Side-chain replacements in a minibinder against an RsbRD domain protein

The target was an RsbT co-antagonist protein RsbRD N-terminal domain-containing protein from Nitrospirota, possibly just one domain of it. The site lay across several helices and adjoining loops, with both greasy and charged side chains. Every structure and every effect on binding described here came from computation, not experiment.

Target sequence: MNLRGLLEEKKSSIVKKWVQAVFANYPADSSNFFQKQQDRFLNPVGHTISEGIRDIFNELVQNSEPEKFFPILNDIIKIKAVQDFTPSKAISFLFLLKNVIREEVGGEIRKLNLTDELTEFEAQIDQLILLSFDIYMKCRERIYELKTDDVRRMASRLLKRANIVCDVQEEESSPGEESVLTQK

Starting binder, 68 residues: SSEEEEERALRKFRKLVREYSDDDDDDDFDFSSVTKNELKFFYNMALQQGSERILFRILILLEELLNQ

The predicted pose of the binder on its target:
């Protein structure tokens, strides 16, 4: 039996523990919610993370090309970047897989003399970690672009209200203060 | 009635996508009229079809669900 065959046989145990470890890195209240609720409709963000983790494991066992991993990693890392995780925390979930594999099947790997295959498998995980760092940095860039656009729009509105009476017929309609009275 | 809610949410999502499709349009879509369940629906739809900018905006709004 080769390493990928062993990992496929133990997939349910490995993926379950990996997902648990990933959600354990969240603050306690969020961690408890994510551990209990991963339904696509009740917790779509948690669902994206758990299903993406399962998909990464499947592609790794299938020894897939890097192109298969990018969309999956991109969806997970966008969430972590919005959640304001540091770069190291956002990509650390892939390091957790190495620990889970060694905890779940390390003894069997040694008995079957699969240690060299494990080293090669972990090198593939390392390449995904490097790719995830690049993805994280692009996600942060996008988030800053959105924040910069928001500041620019706010500044434009303030200038319009302060200075521009004769240049443009500006819309004065804003639903601001009336919506406060309908707060539920 | 869940089919009616989903259809209404889909119409709102299509409006959001149209308003983000014009280069000169600011993102003036009014999210104050979107319920939490509609926002979760928007996330699932944007993950499949929507622009990356729309998806990031929805994710930022949904992050409040974890901080409350």
């Amino acid at each position: 039996m080769n390493l990928r065959g062993l990992l496929e046989e133990k997939k349910s145990s490995i993926v379950k523990k990996w997902v648990q470890a990933v959600f354990a890195n969240y603050p306690a209240d969020s961690s408890n919610f994510f551990q209990k609720q991963q339904d696509r409709f009740l917790n779509p963000v948690g669902h994206t993370i758990s299903e993406g983790i399962r998909d990464i494991f499947n592609e790794l066992v299938q020894n897939s090309e890097p192109e298969k991993f990018f969309p999956i990693l991109n969806d997970i890392i966008k969430i972590k970047a919005v959640q304001d995780f540091t770069p190291s925390k956002a990509i650390s979930f892939l390091f957790l897989l190495k620990n889970v594999i060694r905890e779940e099947v390390g003894g069997e790997i040694r008995k079957l003399n699969l240690t060299d295959e494990l080293t090669e498998f972990e090198a593939q995980i390392d390449q995904l970690i490097l790719l995830s760092f690049d993805i994280y940095m692009k996600c942060r860039e996008r988030i800053y672009e959105l924040k910069t656009d928001d500041v620019r729009r706010m500044a434009s509105r303030l200038l319009k209200r302060a200075n521009i009476v004769c240049d443009v017929q500006e819309e004065e309609s804003s639903p601001g203060e009336e919506s406060v009275l309908t707060q539920k | 009635s869940s089919e009616e809610e989903e259809e209404r949410a889909l119409r709102k999502f299509r409006k959001l996508v149209r308003e983000y499709s014009d280069d000169d349009d600011d993102d003036d879509f009014d999210f104050s009229s979107v319920t939490k369940n509609e926002l979760k629906f928007f996330y699932n739809m944007a993950l499949q079809q929507g622009s990356e900018r729309i998806l990031f905006r929805i994710l930022i709004l949904l992050e409040e669900l974890l901080n409350q």

Each mutant was made from, and compared with, the best design up to that point, called the reference. The first reference was the starting binder, which could not be placed reliably on the target. Replacement positions always refer to the binder.

The thing to know about the first mutant, K to R at position 40 in helix 2, is that it was predicted to weaken the interaction. The replacement kept the positive charge, but neither version docked convincingly, so contacts could not explain the drop. The starting binder remained the reference.

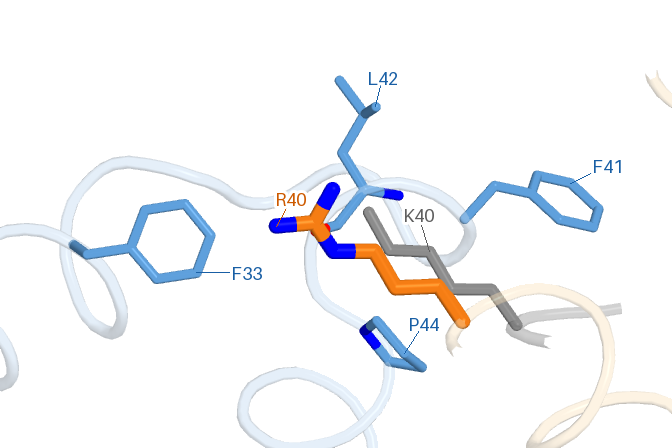
K to R at position 40 near target F33, F41, L42 and P44, with the old side chain gray, the new one orange and target residues blue. Here and below, any dashes link polar atoms that lie close in one sampled model; the text follows the consensus of the predictions, so the two can differ.

It seemed that E to K at position 52, in helix 3, left predicted affinity lower. This charge reversal also yielded no trustworthy placement from which to read a cause, and it was dropped.

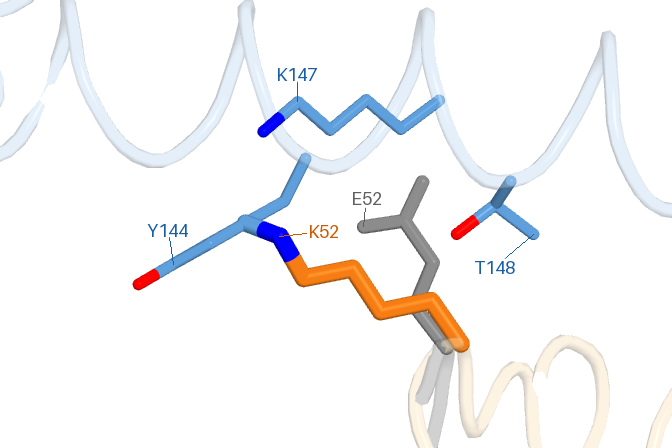
E to K at position 52, with the old binder laid onto the new pose, near target Y144, K147 and T148.

L to K at position 47 and I to F at position 60 were evaluated together, and the computed call was favorable. The binder now had a defined pose. Its K47, in helix 2, formed a salt bridge with target D75, while its F60, in helix 3, lay against target V82, I143 and K147. A charge pair and a larger hydrophobic side chain plausibly anchored both helices, though their contributions were not separated. This mutant became the reference.

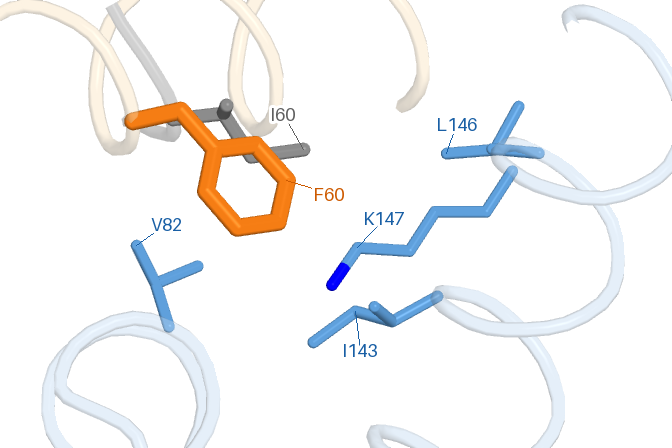
I to F at position 60 beside target V82, I143, L146 and K147.

Y to F at position 43 with L to M at position 66 was predicted to be about neutral for binding. Without the hydroxyl, binder position 43 lost its hydrogen bond to target T48, but the ring stayed on target P44. Binder M66 reached target F34 as well as F33, which L66 had already touched, and binder K47 gained contact with target T48. Small gains may have offset the loss. Neither replacement was kept.

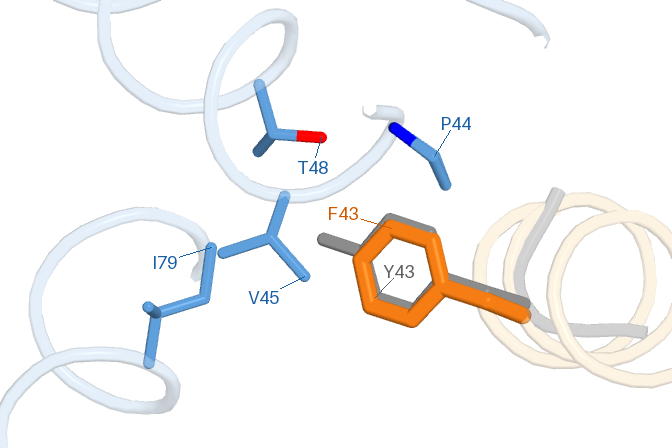
Y to F at position 43 with target P44, V45, T48 and I79.

The thing to know about N to F at position 44, in helix 2, is that it weakened the modelled interaction. Binder N44 had hydrogen-bonded to the backbone of target R40, which a phenyl ring cannot do. That bond may have mattered in this background, since the pose became uncertain. The reference stood.

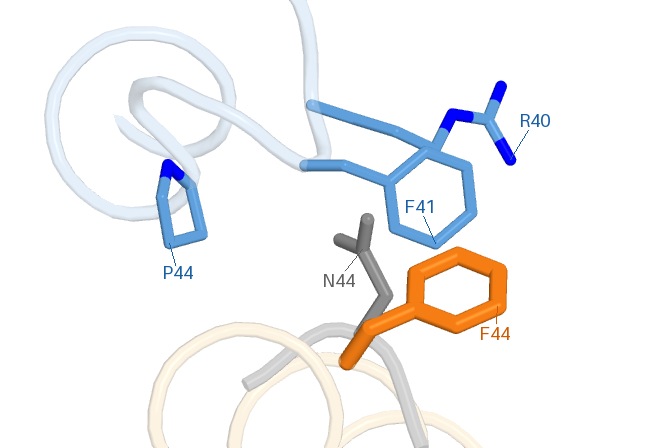
N to F at position 44 near target R40, F41 and P44.

It seemed that E to N at position 52, F to V at 56 and L to P at 62 left predicted affinity much lower. Binder E52 had formed salt bridges with target K78 and R142, F56 had nestled among target K78, V82, R142, I143 and L146, and L62 had only grazed target V45. Losing the charge, shrinking the ring or putting proline into helix 3 could each have cost the mutant its defined pose. All were discarded.

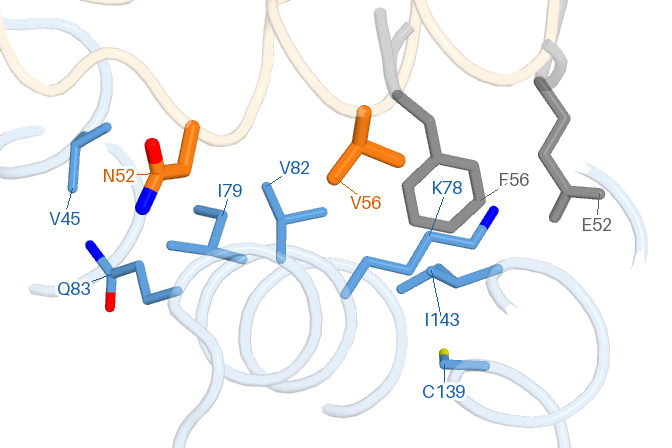
F to V at position 56 and E to N at 52, with target residues including K78, V82 and I143.

Y to W at position 43 was evaluated alone, and the computed call was strongly unfavorable. Binder Y43 had rested on target P44 and hydrogen-bonded to target T48, whereas the mutant could not be placed reliably. Since F had been tolerated, the bulk of the indole was a likelier cause than the missing hydroxyl. Y43 stayed.

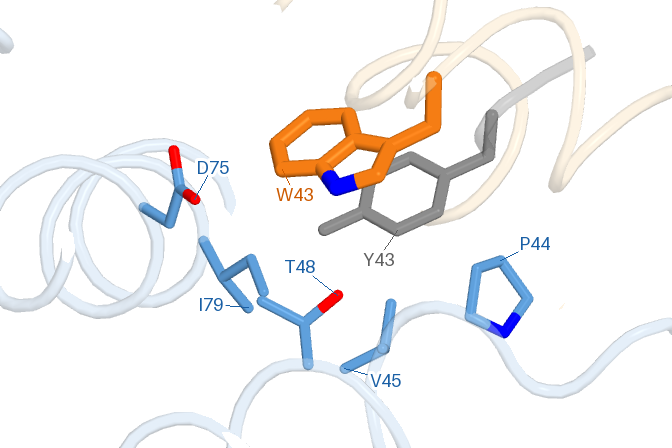
Y to W at position 43 among target P44, V45, T48, D75 and I79.

D to W at position 25, K to R at 47, E to Y at 52 and R to N at 53 were together predicted to be highly detrimental. Binder D25, in a loop, had only brushed target R153, R157 and K160. The others had all made salt bridges: K47 with target D75, E52 with target K78 and R142, and R53 with target D150. Removing or reshaping these pairs may have unsettled the pose, but no single replacement could be blamed and none was kept.

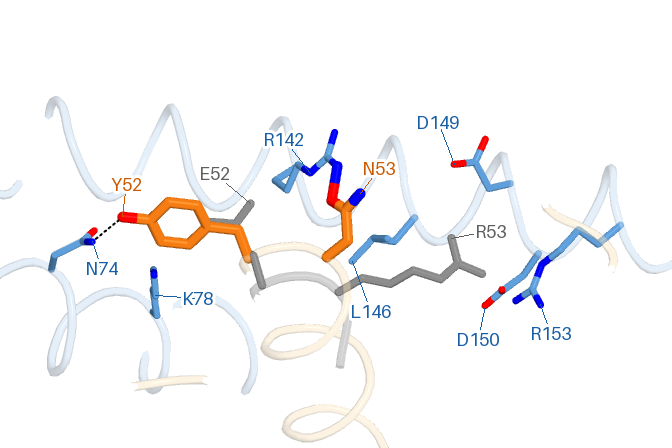
E to Y at position 52 and R to N at 53, near target K78, R142, D150 and R153.

The thing to know about R to E at position 53, in helix 3, is that it was predicted to strengthen the interaction. Binder R53 had paired with target D150 but sat close to the like-charged target R153. E53 paired with target R142 instead and kept the contact with target L146. Elsewhere, binder E19 gained a salt bridge to target R157, Y20 met target R153, and R57 hydrogen-bonded to the backbone of target L146. Binder E52 let go of target R142, and L66 of target F33. Relief of repulsion probably helped, and this mutant became the reference.

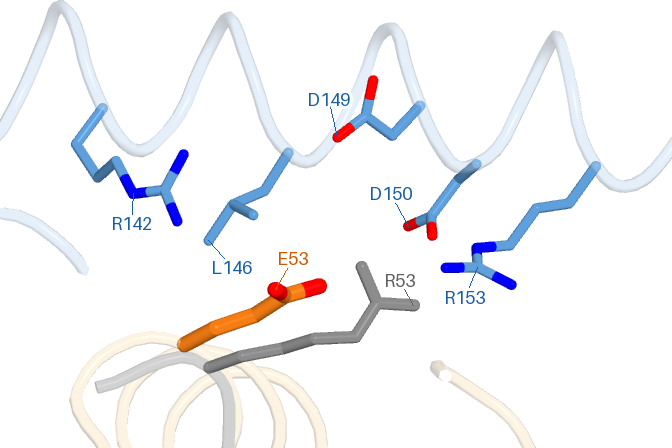
R to E at position 53 among target R142, L146, D149, D150 and R153.

It seemed that E to Y at position 19, D to E at 26 and N to F at 44 left predicted affinity higher. In helix 1, binder Y19 kept the backbone hydrogen bond to target R153 but gave up the salt bridge to target R157. Loop position 26 made no lasting contact either way. Binder F44 traded the hydrogen bond to target R40 for packing against target R40 and F41. Binder R57 gained a salt bridge to target D149, while Y20 left target R153. F44 had fared worse alone earlier, so its effect may have depended on its surroundings, or its companions may have supplied the gain. All three were carried forward.

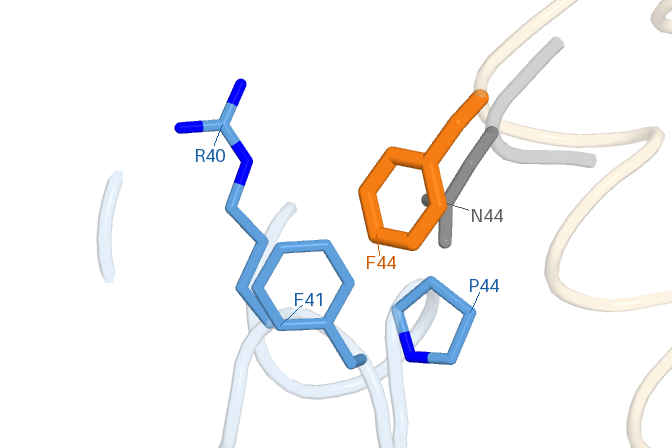
N to F at position 44 beside target R40, F41 and P44.

D to E at position 24, F to L at 29, Y to L at 43 and E to Q at 52 were evaluated together, and the computed call was strongly unfavorable. Binder loop positions 24 and 29 had held no steady contacts. The uncertain pose therefore more likely reflected losing the ring on target P44, or the charge that paired with target K78. The reference was unchanged.

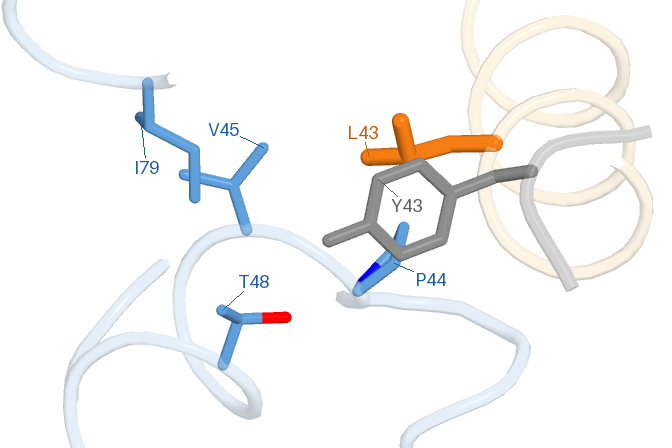
Y to L at position 43 with target P44, V45, T48 and I79.

D to N at position 24, Y to N at 43, E to L at 53 and R to L at 57 were predicted to be highly detrimental. Binder position 24 had lacked a partner, but Y43 had covered target P44, E53 had paired with target R142, and R57 with target D149 and D150. Leucines cannot form those salt bridges, which, along with the missing ring, may explain why no dependable pose remained. The mutant was dropped.

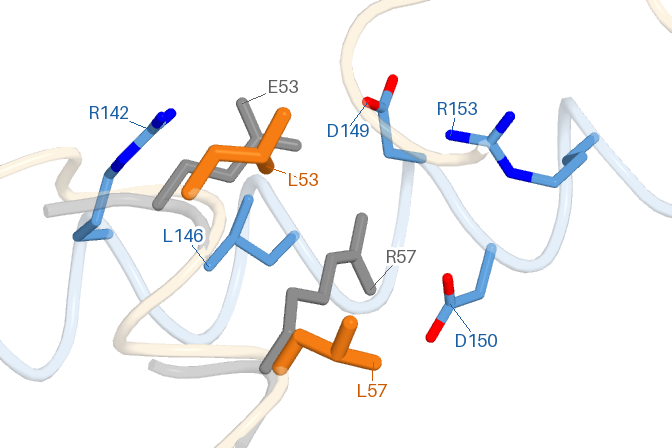
R to L at position 57 and E to L at 53, laid onto the earlier pose, near target R142, L146, D149, D150 and R153.

The thing to know about D to E at position 27 with E to H at 63 is that the pair greatly weakened the modelled interaction. Binder D27, in the loop, had no stable partner, and E63, in helix 3, had simply leaned on target Q83. These sparse contacts did not explain why the placement became unreliable. Neither replacement was kept.

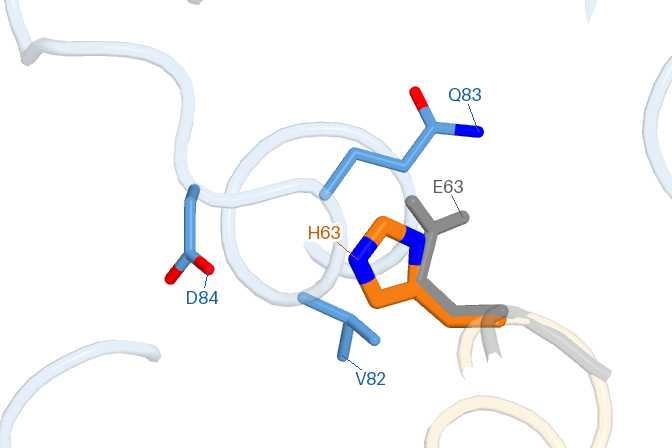
E to H at position 63 near target V82, Q83 and D84.

It seemed that D to Q at position 28, K to L at 40, Y to A at 43 and E to Y at 63 left predicted affinity much lower. Binder D28 had formed a salt bridge with target R157, and K40 had lain along target L42 and P44, hydrogen-bonding to the L42 backbone. Binder Y43 had engaged target P44 and T48, and E63 target Q83. Stripping a charge, a donor and a ring at once plausibly left the pose undefined. The reference stood.

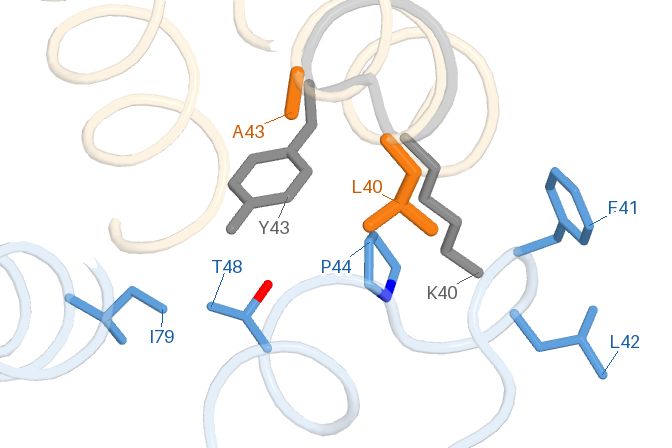
K to L at position 40 and Y to A at 43, laid onto the earlier pose, near target F41, L42, P44 and T48.

K to R at position 40, F to Y at 41, Y to F at 43 and E to H at 63 were evaluated together, and the computed call was favorable. Binder R40 kept the hydrogen bond to the target L42 backbone and shifted its packing from target P44 to F41. Binder Y41 and N37 also gained contact with target F41. Binder F43 stayed on target P44 without the bond to T48, and H63 touched target V82 as well as Q83. Binder Q68 reached target F33 and made a backbone hydrogen bond with target Q83. Broader packing may have driven the gain, but credit belonged to the set, especially as R40 and H63 had each appeared in poorer mutants. This became the reference.

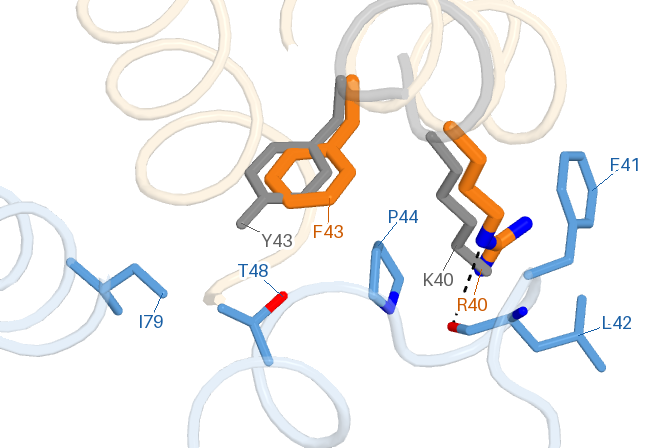
K to R at position 40 and Y to F at 43, with target F41, L42, P44, T48 and I79.

Y to W at position 20, F to M at 43, R to Q at 57 and L to A at 59 were predicted to be highly detrimental. Binder Y20 had rested on target R153, F43 on target P44, and L59 on target K78, I79 and V82. Binder R57 had bonded to target D150 and the L146 backbone. Less hydrophobic bulk and a lost charge could account for the doubtful pose, and the mutant was discarded.

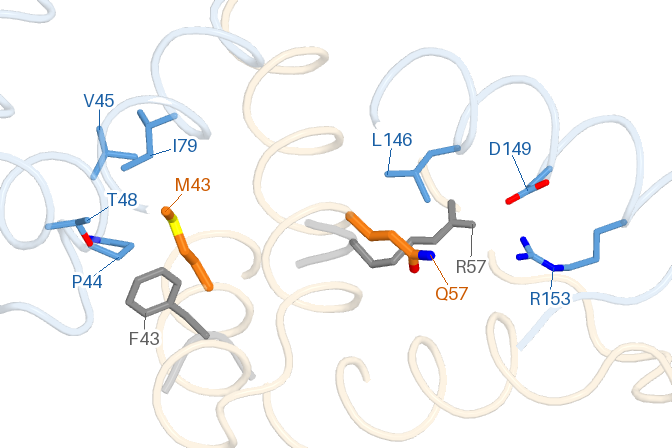
R to Q at position 57 and F to M at 43, with target residues including P44, L146, D149 and R153.

The thing to know about Y to Q at position 19, F to Y at 44 and F to V at 60 is that they were predicted to weaken the interaction greatly. Binder Q19 lost the contact with target R153. Binder Y44 stayed on target F41 and P44, and exchanged packing against target R40 for a hydrogen bond to its backbone. Binder V60 touched only target V82, leaving I143 and L146, and binder R57 lost its bond to the target L146 backbone. The new hydrogen bond apparently could not make up for the lost packing. None was kept.

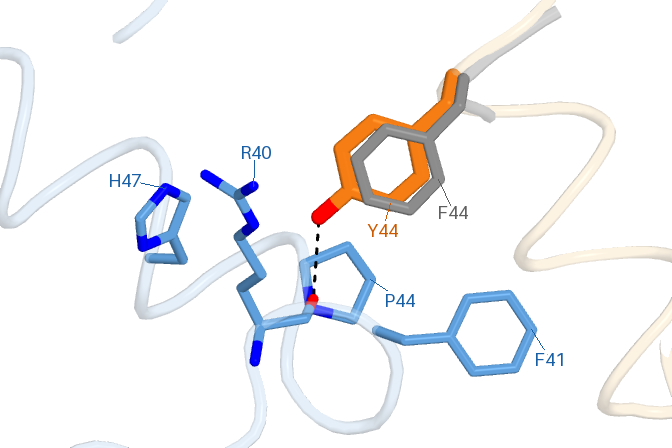
F to Y at position 44 near target R40, F41, P44 and H47.

The best design overall was thus the mutant that introduced R40, Y41, F43 and H63, which also inherited Y19, E26, F44, K47, E53 and F60. It was predicted to bind far better than the starting binder, with a confidently modelled interface.

Final binder: SSEEEEERALRKFRKLVRYYSDDDDEDDFDFSSVTKNELRYFFFMAKQQGSEEILFRILFLLHELLNQ

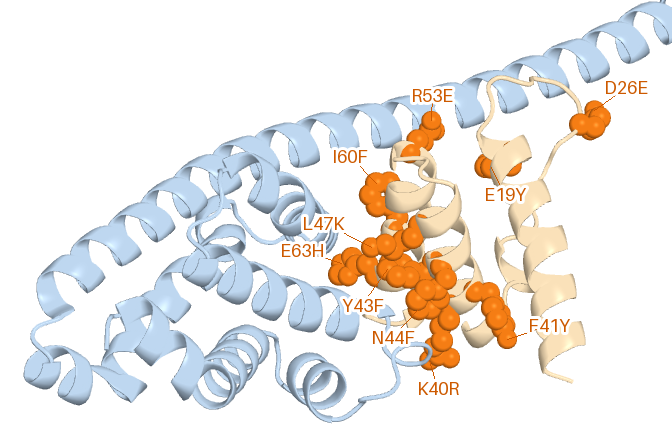
The whole final complex, with the target pale blue, the binder pale orange and side chains that differ from the start as orange spheres.

The predictions favored large hydrophobic side chains on binder helix 3, with F56, L59 and F60 covering the surface around target I79, V82, I143 and L146. On helix 2, they favored F or Y at position 43 against target P44 and, in the final background, R40, Y41 and F44 around target F41. Around these patches they favored matched charges: binder K47 for target D75, E53 for target R142, R57 for target D150, D28 for target R157, and E52 near target K78. Binder Y19 and Y20 rested on target R153.

The clearest things to avoid were W at binder position 43 and R rather than E at position 53. Mutants that shrank the helix 3 hydrophobic residues, put proline in that helix, removed the ring at 43 or neutralized the paired charges also fared poorly in the predictions, although those replacements were only tested in combination.